# Substitutions in an antibody Fv against a HypC-family chaperone

Our target was a HypC/HybG/HupF family hydrogenase formation chaperone from Gammaproteobacteria.

Target sequence: MCLGVPAQIIAIADAEQQLVTVSLNGLKRDVNAACVWTETPETLLEQWVLVHVGFALAIVSEQEANETLELIQQMGCNDEIH

Starting Fv, numbered sequentially along each chain: VH: QVQLQESGPGLVKPSETLSLTCTVSGFSYIVYGDHWVRQAPGKGLEWLGVIYSNGNTNYNTPFTSRLTISVDTSKNQFSLKLSSVTAADTAVYYCARERNSYFEHWGQGTLVTVSS VL: EIVLTQSPDFQSVTPKEKVTITCRASQSIYGILHWYQQKPDQSPKLLIKHASMLESGIPSRFSGSGSGTDFTLTINSLEAEDAATYYCQQHEDDLWTFGQGTKLEIK

Predicted complex (target, then binder):
Amino acid sequence: MCLGVPAQIIAIADAEQQLVTVSLNGLKRDVNAACVWTETPETLLEQWVLVHVGFALAIVSEQEANETLELIQQMGCNDEIH
Amino acid sequence: QVQLQESGPGLVKPSETLSLTCTVSGFSYIVYGDHWVRQAPGKGLEWLGVIYSNGNTNYNTPFTSRLTISVDTSKNQFSLKLSSVTAADTAVYYCARERNSYFEHWGQGTLVTVSS
Amino acid sequence: EIVLTQSPDFQSVTPKEKVTITCRASQSIYGILHWYQQKPDQSPKLLIKHASMLESGIPSRFSGSGSGTDFTLTINSLEAEDAATYYCQQHEDDLWTFGQGTKLEIK
């Protein structure tokens, strides 16, 4: 089982649908952030999240995101952000 | 603290290739974008292009045929080559490191003059 | 492609006054809008990120607001050191765009 792919929230794409735009190495995608949503969605900006099947499942630290990206690169996991 | 420093020739002849290097020092995250931005004398900022830590590049539309950005990770450097220059390419060239769509760190800038 | 139009292009200002600079996007953006200060002969410096988030180390007299197409940088109680050119910047469709700049000078 591949881990979720870390990506950074760069924008609130649609607050009513709880969508955020995430970015990893310039590749951008809108994902569902219901699992991490808050009353003040602006606080999600710059946060790292694990993305799986179009969902932001968890907030992680930058160090955790970097460690996860290194593991994904070593393991040759599929890109779950696609 | 991340620091960026541009280096390269200050004078380039028309039709030749402008070549600059940016040396990055200090703490470096695994995921970042390294950009070139220029500013013609008395003018505003103009974005040229980016190279990401995974090697992906993207260039501003007017420069796609002339611009190459590359990275040498062994030297912590990324480079700009702009071919077929004219006087319109005279500018201060900045390297800048981007995270989360904004330019967090900037070099000091280097003036490149294109003149016969 | 998104064009950022700043207003005014130039303003002569008096210390301790409130100054407002606007940035208008040619189409709606998600708040991927950032502000930079550039003093003469210096590189740009990040002031405001994500339209309204003050960068660490920037004085609290600077603030930003706006969404969609209309964005504002405000300097409450201008100081002489704030004489500079200010740029807004956005990122959409793999492009990075700056406004044309707003130059503030002290009277």
């Amino acid at each position: 089982m591949c881990l979720g792919v870390p990506a950074q929230i760069i924008a609130i794409a649609d607050a009513e649908q709880q969508l955020v735009t995430v970015s990893l190495n310039g590749l951008k995608r809108d994902v569902n952030a219901a699992c991490v949503w808050t009353e003040t969605p602006e606080t999600l900006l710059e946060q790292w999240v694990l993305v799986h099947v179009g969902f932001a499942l968890a907030i992680v630290s930058e160090q955790e995101a970097n460690e996860t990206l290194e593991l994904i690169q070593q393991m040759g996991c599929n890109d779950e952000i696609h | 603290q991340v620091q960026l420093q541009e280096s390269g020739p200050g004078l380039v002849k028309p039709s030749e290739t402008l070549s600059l290097t940016c040396t990055v020092s200090g703490f470096s995250y695994i995921v970042y974008g390294d950009h070139w931005v220029r500013q013609a004398p008395g003018k505003g900022l103009e974005w040229l292009g980016v190279i990401y830590s995974n090697g992906n590049t993207n260039y501003n539309t007017p420069f796609t045929s002339r611009l190459t950005i590359s990275v040498d990770t062994s030297k912590n450097q990324f480079s700009l080559k702009l071919s077929s220059v004219t006087a319109a390419d005279t500018a201060v060239y900045y390297c800048a490191r981007e995270r989360n769509s904004y330019f967090e760190h900037w070099g000091q800038g280097t003036l490149v003059t294109v003149s016969s | 492609e998104i064009v950022l139009t700043q207003s005014p292009d130039f303003q002569s200002v008096t210390p301790k006054e409130k100054v407002t600079i606007t940035c208008r996007a040619s189409q709606s953006i998600y708040g991927i809008l950032h502000w930079y200060q550039q003093k003469p002969d210096q590189s740009p410096k990040l002031l405001i990120k994500h339209a309204s988030m003050l960068e660490s180390g920037i004085p609290s007299r600077f603030s930003g607001s706006g969404s969609g197409t209309d964005f504002t940088l405000t300097i409450n109680s201008l100081e002489a050191e704030d004489a500079a050119t200010y740029y807004c910047q956005q990122h959409e469709d793999d492009l990075w765009t700056f406004g044309q700049g707003t130059k503030l000078e002290i009277k």

Every structure and binding change here was predicted by computation, not observed in an experiment.

## Heavy Tyr52Leu

We began with heavy Tyr52Leu, which ranked far worse than the starting design. In CDR-H2, the tyrosine had rested against target Asn25 and Gly26. With leucine, the complex could not be modelled reliably, hinting that this target loop preferred a flat ring.

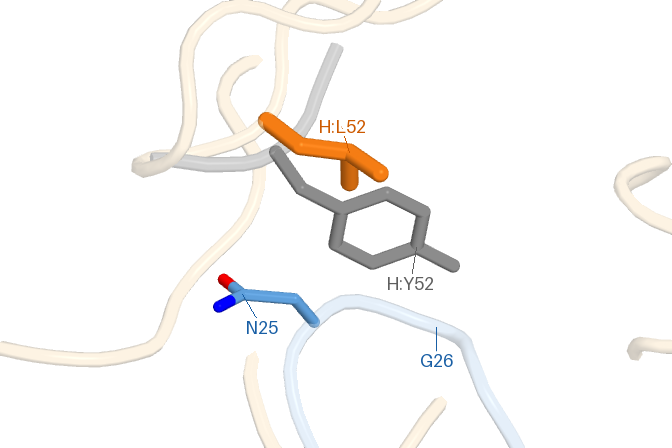
Heavy Tyr52Leu beside target Asn25 and Gly26, with the old side chain gray, the new one orange and target residues blue. These views use one predicted model apiece and draw its polar contacts as dashes; only those that persist from model to model count as bonds in the text.

## Light Tyr30Lys

Light Tyr30Lys was predicted to improve binding. This CDR-L1 tyrosine had simply leaned on target Ala13. Lysine kept that contact and added a hydrogen bond to target Thr21 and a salt bridge to target Asp30, so its reach and charge probably both helped. Nearby, the CDR-L3 backbone gained hydrogen bonds to target Lys28. This candidate became the parent, the design on which further substitutions were made.

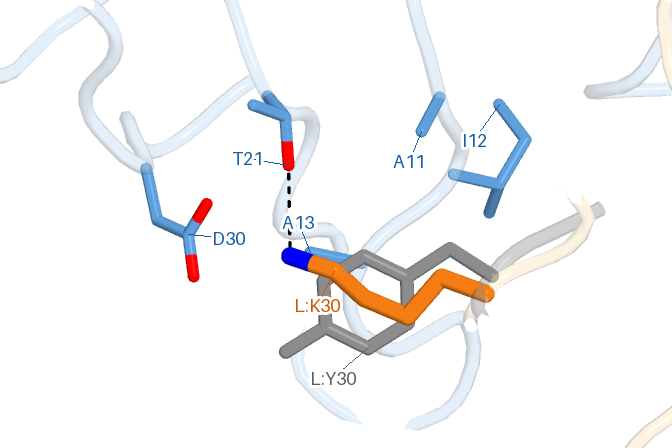
Light Tyr30Lys with target Ala13, Thr21 and Asp30.

## Heavy Ile30Pro

Heavy Ile30Pro was predicted to be tolerated, without displacing the parent. In CDR-H1, proline retained isoleucine's contact with target Asn66 but lost target Leu69, apparently a dispensable partner for this position.

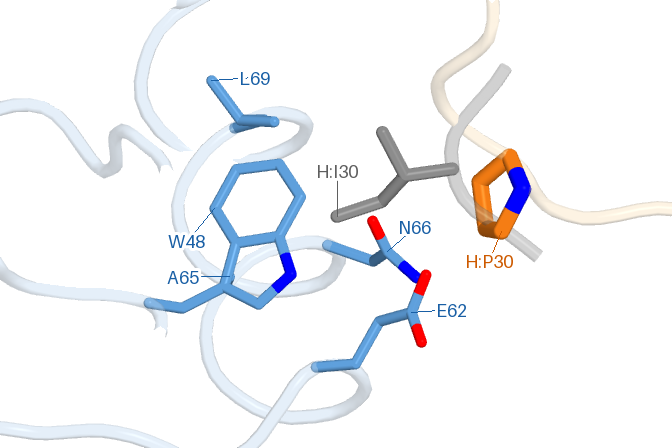
Heavy Ile30Pro near target Asn66 and Leu69.

## Heavy Ile30Pro + light Lys30Tyr

Pairing that proline with a return to light Tyr30 ranked far worse. The bonds to target Thr21 and Asp30 disappeared. Since proline alone had been neutral, we can reasonably suspect the loss of lysine.

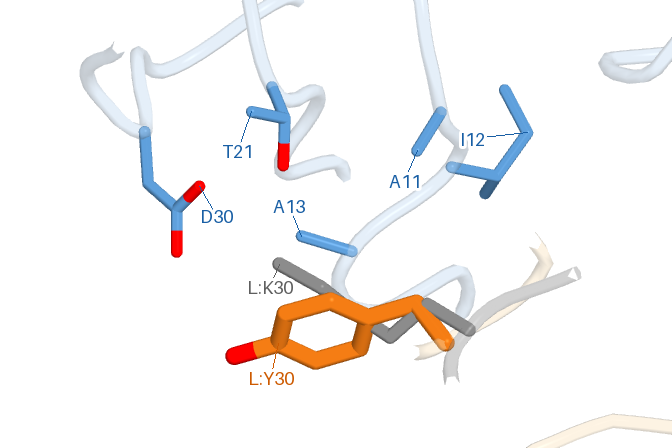
Light Lys30Tyr with target Ala13, Thr21 and Asp30.

## Heavy Tyr52Phe + light His50Leu + light Glu92Arg

This candidate was expected to be a weaker binder. Phenylalanine preserved the packing on target Asn25 and Gly26, but leucine in CDR-L2 lost histidine's hydrogen bond to target Glu46. In CDR-L3, arginine gave up a backbone hydrogen bond to the likewise positive target Lys28. Either loss could have contributed.

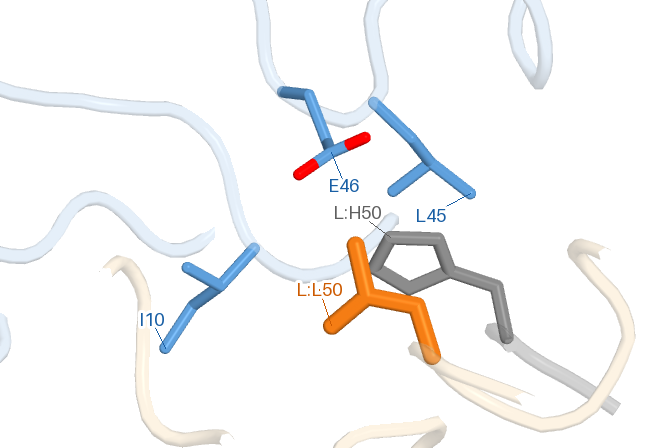
Light His50Leu beside target Ile10, Leu45 and Glu46.

## Heavy Asn56Phe + light Lys30Trp + light His50Tyr

With these aromatic substitutions, the modelled interface deteriorated sharply. Heavy Asn56 had lacked a stable partner, whereas the two light residues had bonded to target Thr21, Asp30 and Glu46. Bulky rings may have disrupted those bonds, but no dependable arrangement emerged for us to inspect.

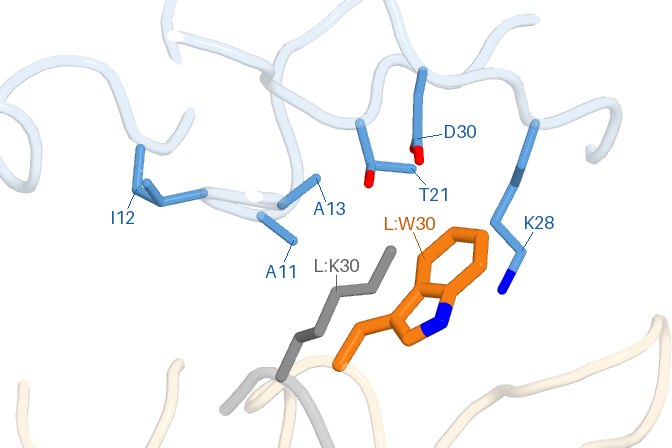
Light Lys30Trp near target Thr21, Lys28 and Asp30.

## Heavy Tyr29Trp + heavy Ile30Leu + heavy Ser53Asp

This combination ranked level with the parent and was not kept. In CDR-H1, tryptophan added a hydrogen bond to target Glu62 and broader helix packing, while leucine touched target Glu70 instead of Asn66 and Leu69. Aspartate lost serine's hydrogen bond to target Asn25. Gains and losses may have cancelled.

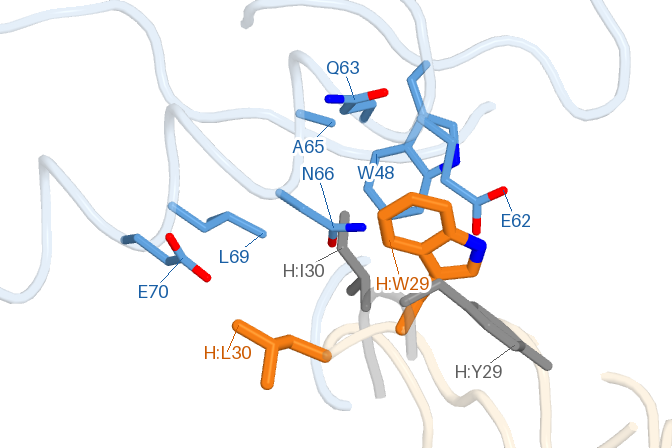
Heavy Tyr29Trp + heavy Ile30Leu along target Glu62, Asn66 and Glu70.

## Heavy Ser53Gly

Heavy Ser53Gly left the ranking essentially unchanged, and the parent stayed. Removing this CDR-H2 hydroxyl removed its hydrogen bond to target Asn25, which suggested that the bond was worth little.

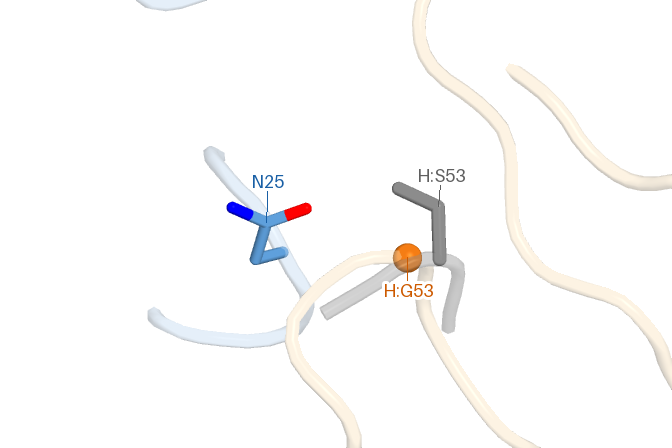
Heavy Ser53Gly beside target Asn25.

## Heavy Tyr102Asp + light Lys30Asp

These two aspartates were predicted to be severely damaging. Consider the charges. In CDR-H3, a tyrosine that had packed against and hydrogen-bonded to target Glu46 became an acid beside an acid. Light Asp30, meanwhile, lost lysine's bonds to target Thr21 and Asp30. Repulsion plausibly compounded the missing contacts.

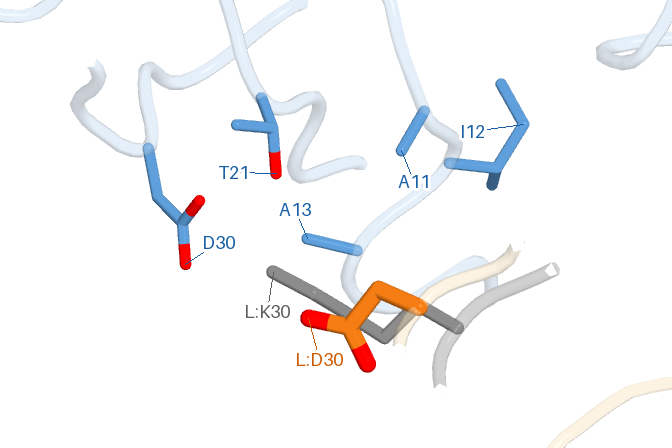
Light Lys30Asp with target Ala13, Thr21 and Asp30.

## Heavy Tyr52Asn

Heavy Tyr52Asn ranked far worse. Where tyrosine had covered target Asn25 and Gly26, asparagine only grazed Asn25. Glycine leaves its backbone exposed, and a small amide was probably a poor replacement for a ring lying against it.

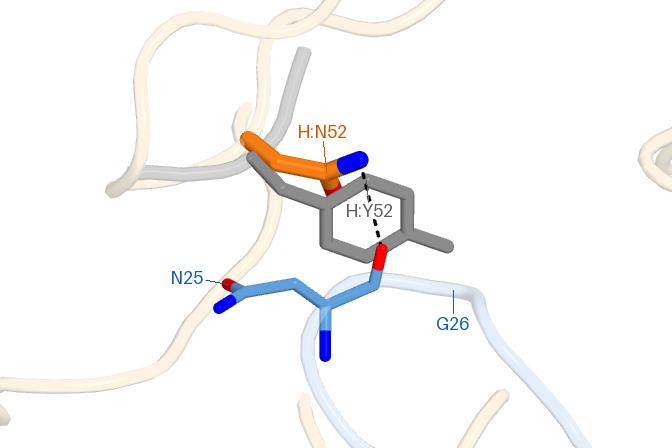
Heavy Tyr52Asn at target Asn25 and Gly26.

## Heavy Asn54His + light Lys30Leu + light His91Glu

Here a much weaker binder was expected. Heavy His54 added a hydrogen bond to target Asn25, and light Glu91 formed a salt bridge with target Lys28. However, leucine could not reproduce lysine's polar bonds, and the CDR-L3 backbone released target Lys28. The new bonds apparently did not compensate.

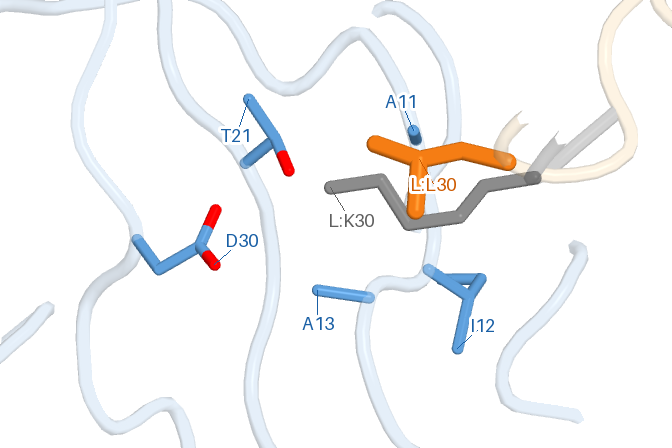
Light Lys30Leu near target Ala11, Thr21 and Asp30.

## Heavy Ile30Tyr + heavy Tyr52Gln

This pair was predicted to impair binding greatly. Heavy Tyr30 still met the target helix, at Asn66 and Glu70, but glutamine touched only target Asn25 and left Gly26 uncovered. That fitted a need for a ring at heavy 52, though neither substitution was isolated.

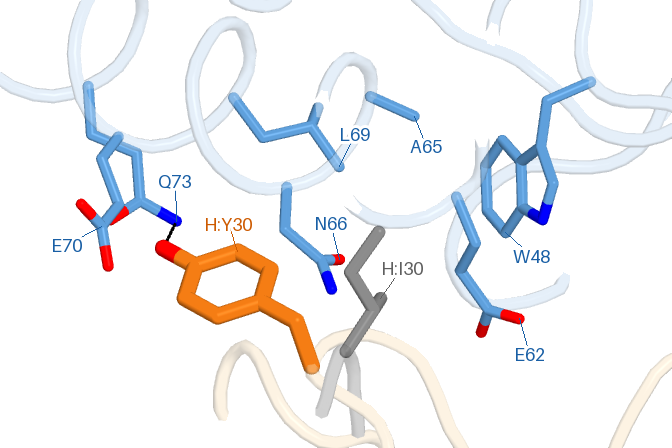
Heavy Ile30Tyr beside target Asn66, Leu69 and Glu70.

## Heavy Asn56Arg + heavy Tyr102Glu

The modelled interface deteriorated with this pair. Arginine gave a previously idle CDR-H2 position a hydrogen bond to the backbone of target Asn25 and contact with target Leu27. Glutamate, however, replaced tyrosine's hold on target Glu46 with a like charge, the likelier source of harm.

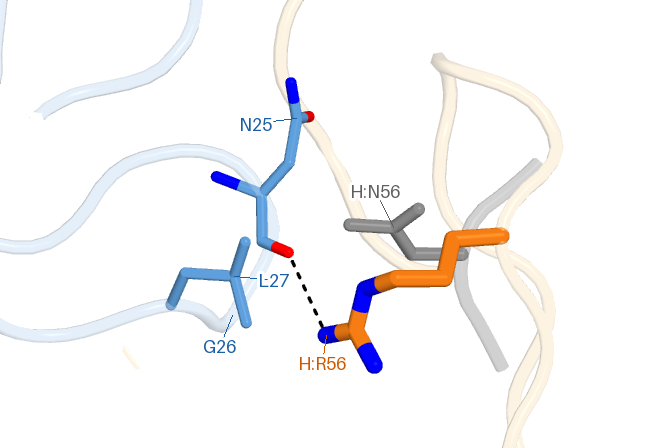
Heavy Asn56Arg with target Asn25, Gly26 and Leu27.

## Heavy Val31Gln

Heavy Val31Gln ranked about the same and was not carried forward. This CDR-H1 valine had only brushed target Asn25, whereas glutamine reached target Leu24 and Trp48 and bonded to the backbone of target Ser23. Perhaps the cost of stripping water from its amide offset those gains.

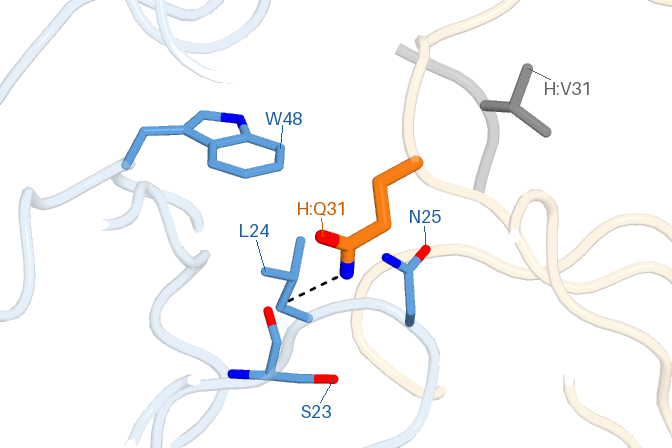
Heavy Val31Gln among target Ser23, Leu24 and Trp48.

## Heavy Tyr29Phe + heavy Tyr52Leu

Together, these substitutions ranked worse. Phenylalanine extended the packing from target Glu62 to Gln63 and Asn66, but leucine scarcely reached target Gly26 and lost Asn25. More helix contact seemingly could not replace the ring on that loop.

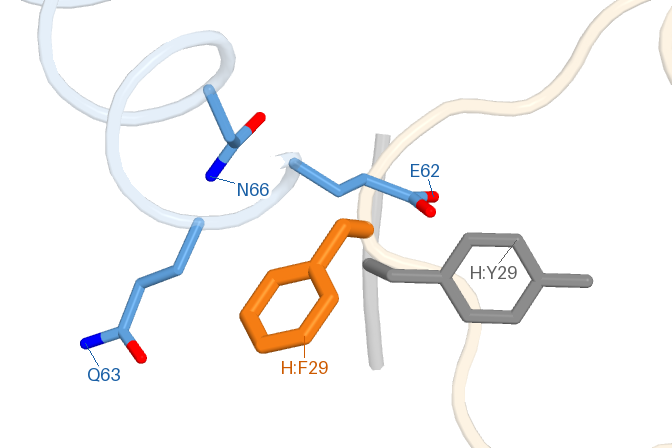
Heavy Tyr29Phe along target Glu62, Gln63 and Asn66.

## Heavy Asn100Ala + light Glu92Ala

The two alanines were predicted to be advantageous. In CDR-H3, heavy Ala100 kept contact with target Glu46 but shed packing on target Gln8 and Ile10 and a hydrogen bond to the Ile9 backbone. Light Ala92 retained its backbone bond to target Lys28.

Now notice the neighbour: heavy Arg99 gained a salt bridge to target Glu46. A smaller side chain may have made room, though we cannot credit either substitution alone. Both entered the new parent.

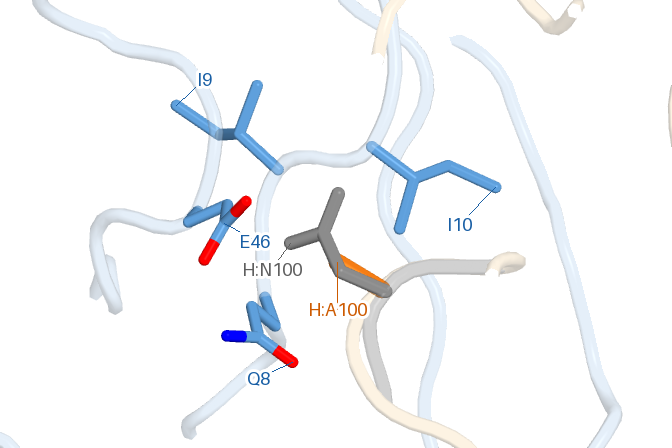
Heavy Asn100Ala with target Gln8, Ile9, Ile10 and Glu46.

## Heavy Ile30Leu + heavy Ser53Met + light Ala92Gly

These substitutions were predicted to be tolerated, with no gain, so the parent stayed. Heavy Leu30 traded packing on target Glu70 for a backbone hydrogen bond to target Asn66. Methionine found no lasting partner where serine had skimmed target Asn25. Glycine kept the backbone bond to target Lys28, which required no side chain.

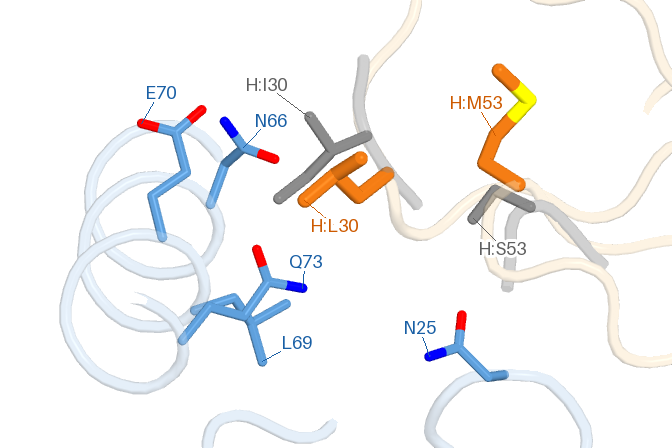
Heavy Ile30Leu + heavy Ser53Met with target Asn25, Asn66 and Glu70.

## Heavy Tyr29Gly + heavy Val31Ile + light His91Asn

This candidate was expected to be a stronger binder, and all three substitutions were kept. Heavy Val31 had touched target Leu24 and Trp48 in this parent; isoleucine nestled against target Trp48, Glu62, Ala65, Asn66 and Leu69. Glycine removed a ring that by then made only glancing contact, possibly letting CDR-H1 settle against the helix. Light Asn91 exchanged histidine's packing on target Lys28 for a side-chain hydrogen bond. Their separate contributions remained unresolved.

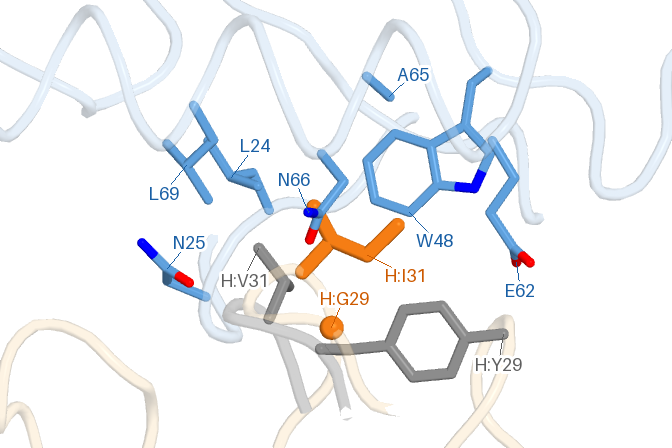
Heavy Tyr29Gly + heavy Val31Ile near target Trp48, Glu62, Ala65, Asn66 and Leu69.

## The substitutions carried forward

That candidate was the best overall and ranked far better than the start, with a confidently predicted interface. It carried heavy Tyr29Gly + Val31Ile + Asn100Ala and light Tyr30Lys + His91Asn + Glu92Ala.

Final sequence: VH: QVQLQESGPGLVKPSETLSLTCTVSGFSGIIYGDHWVRQAPGKGLEWLGVIYSNGNTNYNTPFTSRLTISVDTSKNQFSLKLSSVTAADTAVYYCARERASYFEHWGQGTLVTVSS VL: EIVLTQSPDFQSVTPKEKVTITCRASQSIKGILHWYQQKPDQSPKLLIKHASMLESGIPSRFSGSGSGTDFTLTINSLEAEDAATYYCQQNADDLWTFGQGTKLEIK

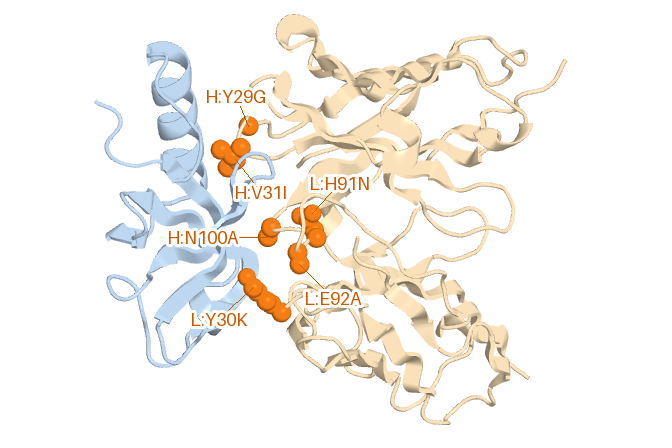
The final complex, with the target pale blue, the binder pale orange and substituted side chains as orange spheres.

So what did this target want? The predictions most clearly favored lysine at light 30, reaching target Thr21 and Asp30, and an aromatic ring at heavy 52, over target Asn25 and Gly26. Around the acidic target Glu46 and Glu62, they favored a design with positive charges and hydrogen-bond donors: heavy Tyr32, Arg99 and Tyr102, and light Lys49 and His50.

On evidence from combined substitutions, they also favored hydrophobic isoleucine at heavy 31 against target Trp48 and the helix, small residues at heavy 29, heavy 100 and light 92, and hydrogen-bond acceptors for target Lys28, supplied by light Asn91 and the CDR-L3 backbone. Heavy 30 and 53 were permissive.

The predictions argued against acids at heavy 102, non-aromatic residues at heavy 52, and giving up light Lys30, even when new contacts appeared elsewhere.